Antibody substitutions at the surface of a Fodinibius protein

The target was the TLP18.3, Psb32 and MOLO-1 founding protein of phosphatase from Fodinibius, or possibly one domain of it: MATQELLTEEEEQQIIAAINKTEQKTTGEVRVHIQKQCNGNALEHAARIFHDLGMDATKRKNGVLIYIAFEDHKAAVYAGKGIDKQVQEGYWNDVLNILLTHFKKDEFAKGIQEAISEVAGKLAELYPYEHDDIDELTNEISYQDN

The starting binder was an antibody Fv: VH: QVQLQESGPGLVKPSETLSLTCTVSGFSIDDYYWHWVRQAPGKGLEWLGVIYDDGSTSYNTPFTSRLTISVDTSKNQFSLKLSSVTAADTAVYYCARQGDKYRFHWGQGTLVTVSS VL: EIVLTQSPDFQSVTPKEKVTITCRASQSLIGSLHWYQQKPDQSPKLLIKHAASLQSGIPSRFSGSGSGTDFTLTINSLEAEDAATYYCQQDYDLPKTFGQGTKLEIK

A model of the two together, with the target as the first chain:
Amino acid sequence: MATQELLTEEEEQQIIAAINKTEQKTTGEVRVHIQKQCNGNALEHAARIFHDLGMDATKRKNGVLIYIAFEDHKAAVYAGKGIDKQVQEGYWNDVLNILLTHFKKDEFAKGIQEAISEVAGKLAELYPYEHDDIDELTNEISYQDN
Amino acid sequence: QVQLQESGPGLVKPSETLSLTCTVSGFSIDDYYWHWVRQAPGKGLEWLGVIYDDGSTSYNTPFTSRLTISVDTSKNQFSLKLSSVTAADTAVYYCARQGDKYRFHWGQGTLVTVSS
Amino acid sequence: EIVLTQSPDFQSVTPKEKVTITCRASQSLIGSLHWYQQKPDQSPKLLIKHAASLQSGIPSRFSGSGSGTDFTLTINSLEAEDAATYYCQQDYDLPKTFGQGTKLEIK
């Protein structure tokens, strides 16, 4: 499998922990998608995955996808329109450069973790987690007593 | 409060089309993605498909030739049609909203039995 | 498509004991593995998101872990109300898929 060829079990656990830490601090979401080859434009591929997974199907539109095709040495960062409007010009290229700088050194897990950390900080700043999120509260109430 | 309510015939004959509607209250249907999931009696959950806010769809592979999911924005409803049904299509059918942080918010489910 | 295989299919358990349910994926999910609880005649309820993130309102006796293709749901001190069927679900790639379910009953 492509992910097992790139990351050790410990490295994958660290990435999952970083994603979960992000979940605790923000209403936004970061996801990582890894494959061997994309056979084309990495950003277009990332955009299709982002859409297919429904990462743009929220009112805040604050999802971020980190996409890697490691045999092709390609990466992309794709973000929802909500967070994209809130960051400065060039921000996503800065995040991509974190990935690419580490990839040149064969430090894939570190690059992914640093990219997650950077995005998580931005998401926590712009979209802080609130315990009374209306979707979460409404779901619990609506389905318990029927 | 947000509610999703499935409705439609509880009995459908083999080879006919199963047709269900999900009525949405509390949210505009244009703002979210909408899913259908089913569960055969005594069996596990099976994702059927999703309709996106632009009207496009993605269907689970076994259903691509038989399944249609559509939206009626004027009624704030979305629907499922599954053609050429057999007894294997007997299940509880759930509609679901994909909300913030990509959580499913489920309807209550409706049993559809396919029988002669 | 991504296949999720749960173990066990069924378990009869004593209250206050620890329960472990496993889910094996046909490929790595990078944490896009979620756990649902379904009680009889009810809709599924999300317990844990991204392998380990406990959802608001879910008792702390529930926890999730895992990496690669192997994921675990743990109930550290089973209560009678935990009798239910548990499903893992992935949304790493389409189609979204569920495990076959694990039914827990109280002895």

The site spanned target helices bearing Glu12, Asn20, Glu23 and Asp52, a strand from Glu29 to Ile34, and a loop from Gly54 to Lys61. Numbering is sequential along each chain, and antibody residues always carry VH or VL, so unprefixed residues are the target's. Every structure and every effect on binding described here was predicted by computation rather than measured.

We began with VL Ala51→Phe in CDR-L2, where alanine only brushed Ile16. Predicted binding was weaker than for the starting design, which was retained. The variant could not be placed reliably on the target, so it is only a guess that the ring lacked room against the helix.

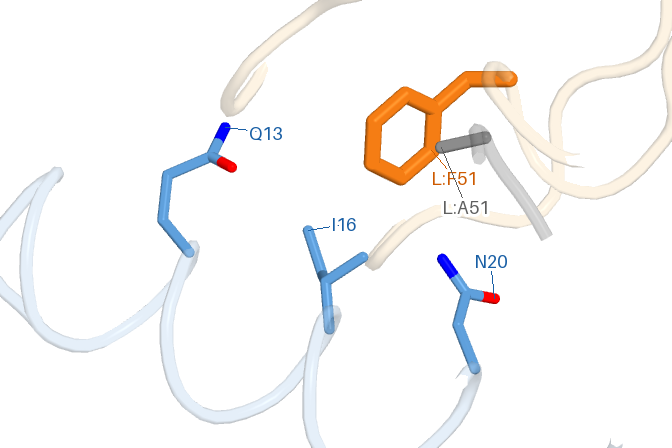
VL Ala51→Phe, with the old side chain in gray, the new one in orange, and target Gln13, Ile16 and Asn20 in blue. Throughout, dashed lines are the polar contacts of just the one model drawn; the description keeps to bonds found in a majority of the models.

VH Asp100→Lys reversed a charge in CDR-H3, where the aspartate formed a salt bridge with Arg60 and rested against Asp135. The substitution was predicted to be severely damaging and was dropped. No dependable structure emerged, but lysine would presumably have turned the attraction to Arg60 into repulsion.

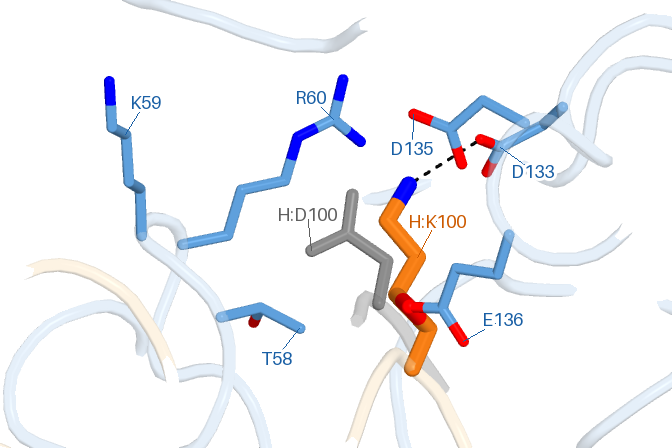
VH Asp100→Lys beside target Lys59, Arg60, Asp133, Asp135 and Glu136.

The next variant removed two hydroxyls, through VH Tyr102→Phe in CDR-H3 and VL Tyr92→Phe in CDR-L3. The VH tyrosine lay against Glu29, Gly54, Met55 and Thr58 and hydrogen-bonded to the Met55 backbone. The VL tyrosine touched His33 and bonded to the Ile34 backbone. This was a poorer predicted binder, and neither change was kept. Its binding geometry was uncertain. Lost hydrogen bonds were a plausible cause, though the two substitutions could not be judged separately.

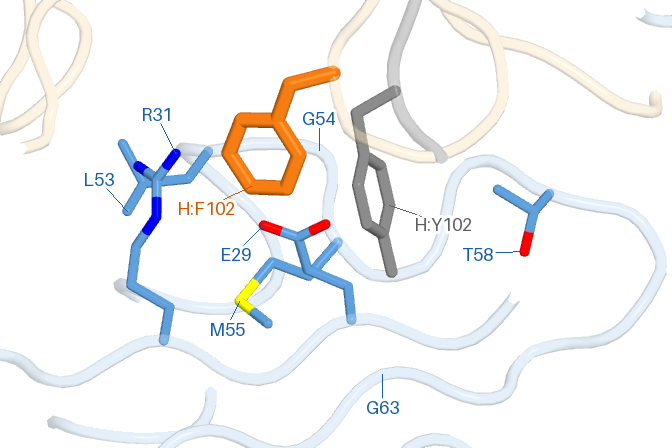
VH Tyr102→Phe with target Glu29, Gly54, Met55 and Thr58.

VH Arg97→Lys altered a CDR-H3 residue that had no consistent contact with the target. It was predicted to be tolerated, with essentially no change in binding, and arginine stayed. The lysine formed a salt bridge with Glu140, but ion pairs compete with water, which may be why this one brought no clear benefit.

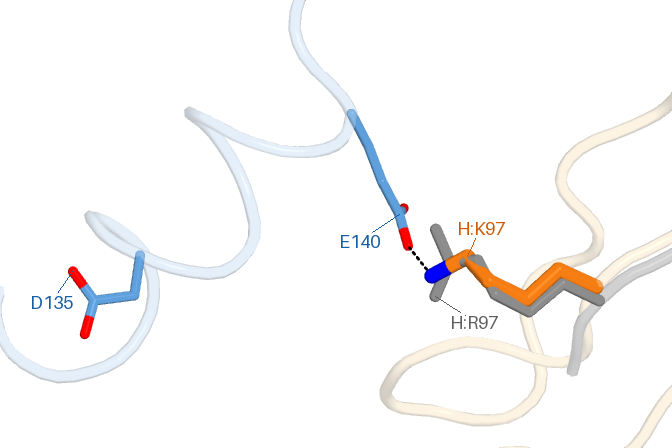
VH Arg97→Lys near target Asp135 and Glu140.

VH Tyr102→Gln replaced the ring that lay among Glu29, Gly54, Met55 and Thr58 with a smaller, flexible amide. Predicted binding was stronger, and this became the best design so far. Glutamine hydrogen-bonded to Glu29 and still touched Met55, while VL Lys49 lost its salt bridge with Glu29. A neutral side chain able to donate a hydrogen bond to that carboxylate apparently suited the spot better than the ring had.

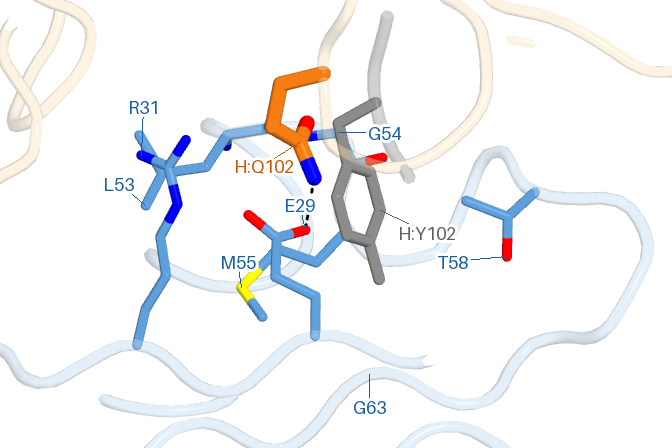
VH Tyr102→Gln among target Glu29, Arg31, Gly54, Met55 and Thr58.

On that background came VL Lys49→Ile, at a framework position bordering CDR-L2, where the lysine now sat close to the positive charge of Arg31. The variant was expected to be a much stronger binder and was carried forward. Isoleucine only grazed Asn20 and Glu23. Elsewhere, VH Phe27 met Ile134, VH Asp53 paired with Lys61 and VH Arg97 paired with Asp135, although VH Lys101 lost its salbridge-forming contact with Glu23. Since isoleucine itself touched so little, the gain probably came from removing an unfavorable charge and letting the wider interface settle.

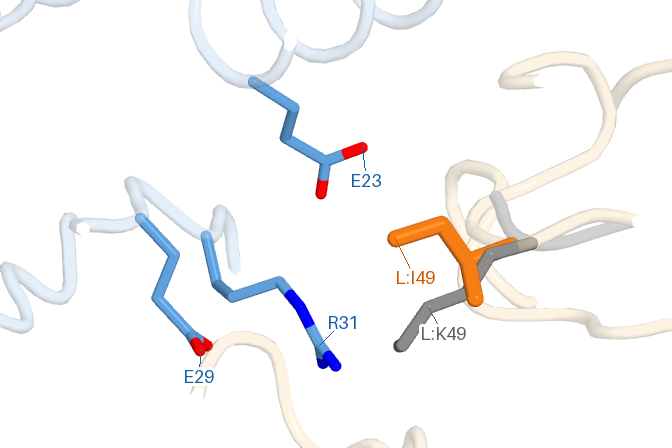
VL Lys49→Ile with target Glu23, Glu29 and Arg31.

VH Gln102→Glu then swapped the amide for an acid of almost the same shape. In the best design so far, the glutamine lightly touched Glu29, Arg31, Leu53 and Met55. The substitution was predicted to be damaging, so glutamine remained. Glutamate made a salt bridge with Arg31 but also sat close to Glu29. The antibody shifted, and the recently gained contacts with Ile134, Lys61 and Asp135 disappeared. Repulsion from Glu29 likely outweighed the new ion pair.

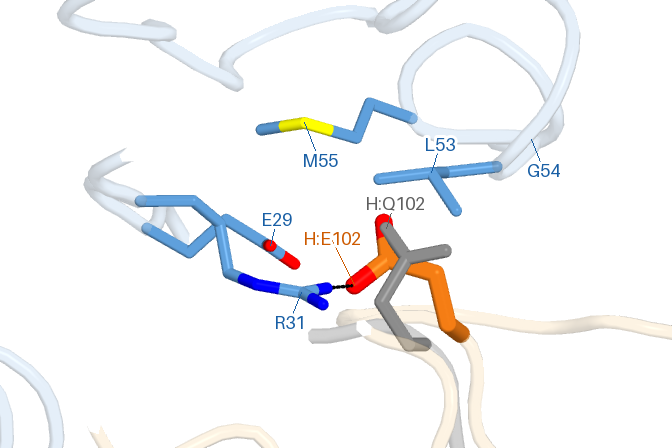
VH Gln102→Glu beside target Glu29, Arg31 and Met55.

VH Phe104→Arg in CDR-H3 came together with VL Ile30→Leu in CDR-L1. The phenylalanine just reached Asn139, while the isoleucine nestled against Thr3, Val32 and Ile34. Predicted binding was far weaker, and both were discarded. With no trustworthy model of the complex, the cause stayed open: leucine's different branching might have spoiled the fit, or arginine might have disturbed CDR-H3.

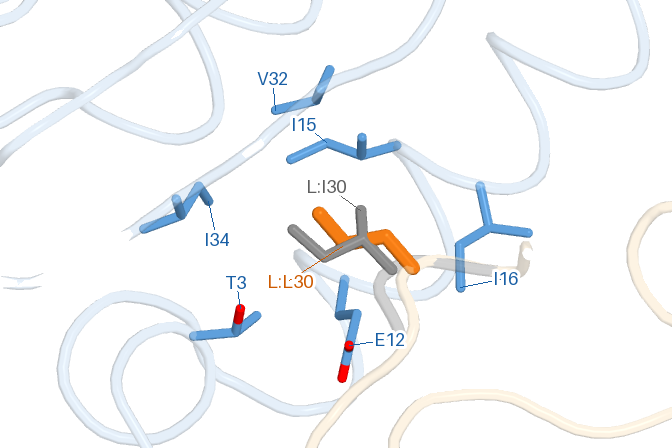
VL Ile30→Leu with target Thr3, Glu12, Val32 and Ile34.

Another pair combined VL Ser53→Leu in CDR-L2 with VL Asp93→Asn in CDR-L3. The serine hydrogen-bonded to Asn20 and Glu23, and the aspartate made glancing contact with target Leu53. Together they were predicted to be advantageous, and both entered the best design so far. The new leucine lay along the helix against Asn20 and Gln24, while the asparagine skimmed target His33 and Leu53. Nearby, VL His50 gained contact with Ile16 and a hydrogen bond to Asn20. Better coverage of the helix may have helped, as may the removal of a charge, but neither substitution was tried alone.

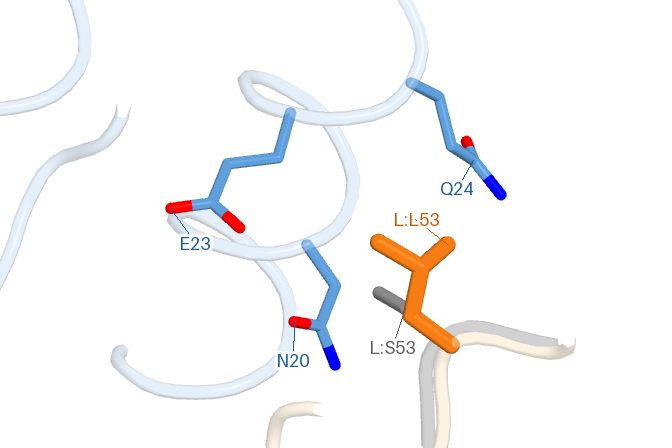
VL Ser53→Leu beside target Asn20, Glu23 and Gln24.

VL Leu94→Tyr enlarged a CDR-L3 side chain that rested on Asp52. The result was a poorer predicted binder, and leucine was kept. Tyrosine found no lasting contact with the target, and VH Tyr52 lost its hydrogen bond to the Asp52 backbone. The ring seemingly could not occupy leucine's place, and contacts gained elsewhere did not compensate.

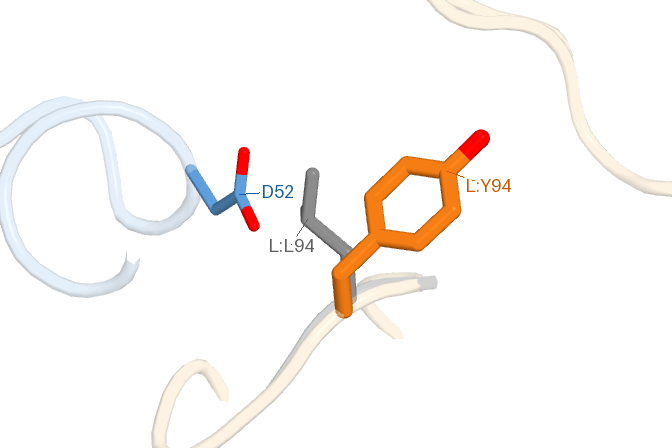
VL Leu94→Tyr and target Asp52.

VH Lys101→Asn shortened a CDR-H3 residue that hydrogen-bonded to the backbones of Glu23 and Thr26, touched Thr27 and Glu29, and formed a salt bridge with Glu136. This variant was expected to be a far weaker binder and was set aside. Asparagine still touched Glu23 and Glu29, but the hydrogen bonds and salt bridge were gone, and the antibody moved on the target. Lysine's reach and charge probably both mattered, since backbone carbonyls at the end of a helix make a good site for an ammonium group.

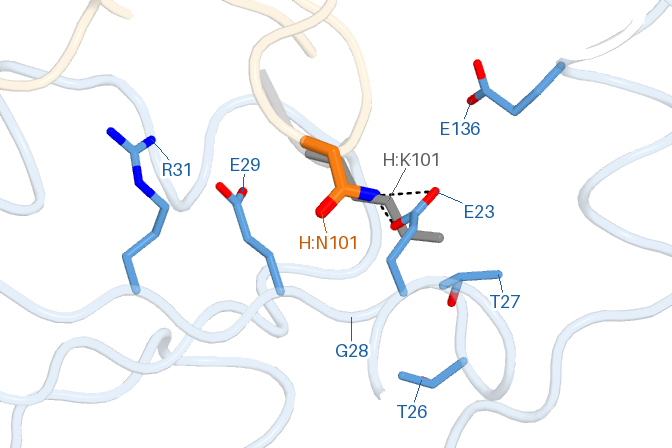
VH Lys101→Asn among target Glu23, Thr26, Thr27, Glu29 and Glu136.

VH Tyr33→Phe in CDR-H1 was combined with VL Tyr92→Phe. The VH tyrosine lay over Gly54, Asp56 and Ala57, with a hydrogen bond to Asp56 and a main-chain bond to Ala57. The VL tyrosine still touched His33 and bonded to the Ile34 backbone. Predicted binding was much weaker, so both tyrosines stayed. The phenylalanine rings remained against the target, but the hydrogen bonds at both positions vanished. This suggested that ring contact alone was insufficient at one or both sites.

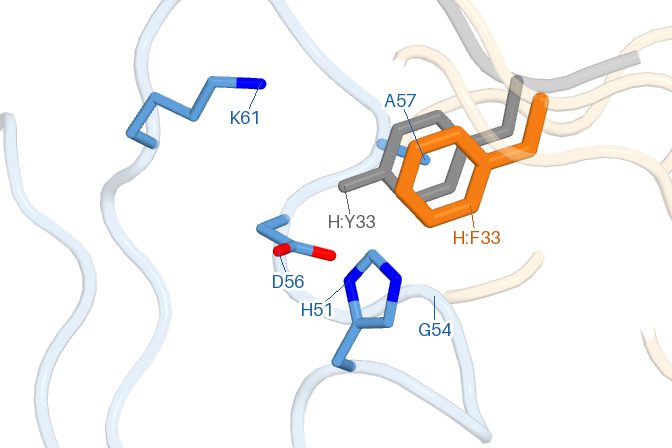
VH Tyr33→Phe with target His51, Gly54, Asp56 and Ala57.

VL Ser32→Val changed a CDR-L1 residue in faint contact with Arg31. The variant was expected to be a weaker binder and was not adopted. Valine made fuller contact with Arg31, yet VH Gln98 lost its hold on Gly54, and VH Asp31 lost its main-chain hydrogen bond with Lys59. The added bulk may have bought local contact at the expense of the fit of VH.

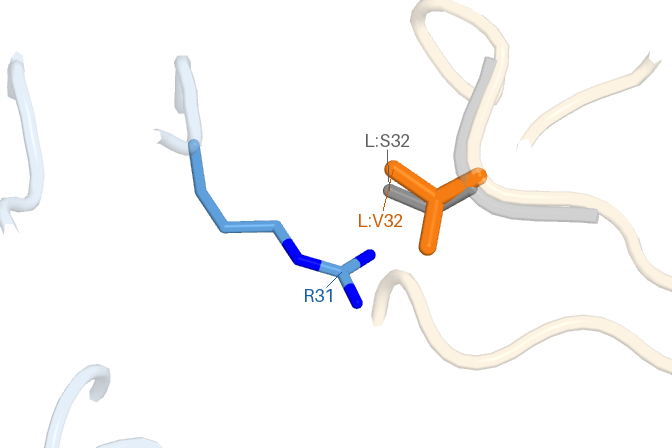
VL Ser32→Val next to target Arg31.

VH Asp31→Pro in CDR-H1 was paired with VL Ser28→Thr in CDR-L1. The aspartate lay against Lys59, joined to it backbone to backbone, and the serine touched Thr3 and hydrogen-bonded to Glu12. The pair was predicted to be highly damaging and was rejected. Proline made only marginal contact with Ala57 and Lys61, threonine kept Thr3 but lost the Glu12 bond, and the antibody shifted. Proline restricts the backbone and lacks an amide hydrogen, which could explain the broken link to Lys59, but either substitution might have driven the outcome.

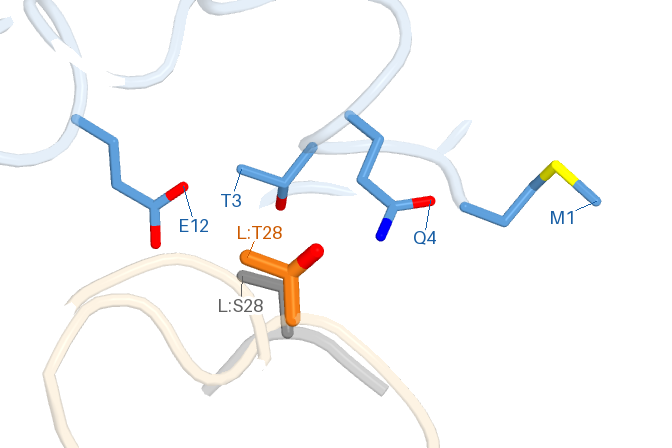
VL Ser28→Thr near target Met1, Thr3, Gln4 and Glu12.

The best design overall carried VH Tyr102→Gln, VL Lys49→Ile, VL Ser53→Leu and VL Asp93→Asn, and was a far better predicted binder than the start: VH: QVQLQESGPGLVKPSETLSLTCTVSGFSIDDYYWHWVRQAPGKGLEWLGVIYDDGSTSYNTPFTSRLTISVDTSKNQFSLKLSSVTAADTAVYYCARQGDKQRFHWGQGTLVTVSS VL: EIVLTQSPDFQSVTPKEKVTITCRASQSLIGSLHWYQQKPDQSPKLLIIHAALLQSGIPSRFSGSGSGTDFTLTINSLEAEDAATYYCQQDYNLPKTFGQGTKLEIK

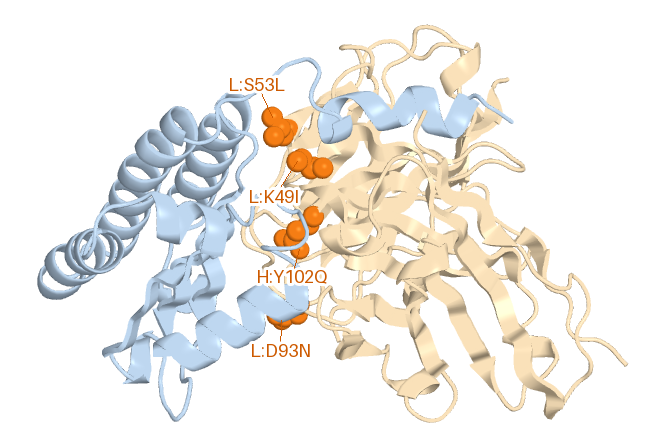
The whole final complex, with the target in pale blue, the binder in pale orange and the side chains that differ from the start as orange spheres.

In CDR-H3, the predictions favored an acid at VH 100 facing Arg60, a long positive side chain at VH 101 reaching the Glu23 and Thr26 backbones, and a neutral amide at VH 102 beside Glu29. At VL 49 they strongly preferred isoleucine to a lysine left near Arg31. They also favored a small serine at VL 32 and leucine at VL 94 against Asp52.

With less certainty, because the evidence came from paired substitutions, they supported leucine at VL 53 together with asparagine at VL 93, hydrogen-bonding tyrosines at VH 33 and VL 92, and keeping VH Asp31, VH Phe104, VL Ser28 and VL Ile30. They argued against large rings at VL 51 and VL 94, against giving up hydrogen bonds to the target's backbone, and against charges near Glu29 and Arg31 that could attract one of these neighbors while repelling the other.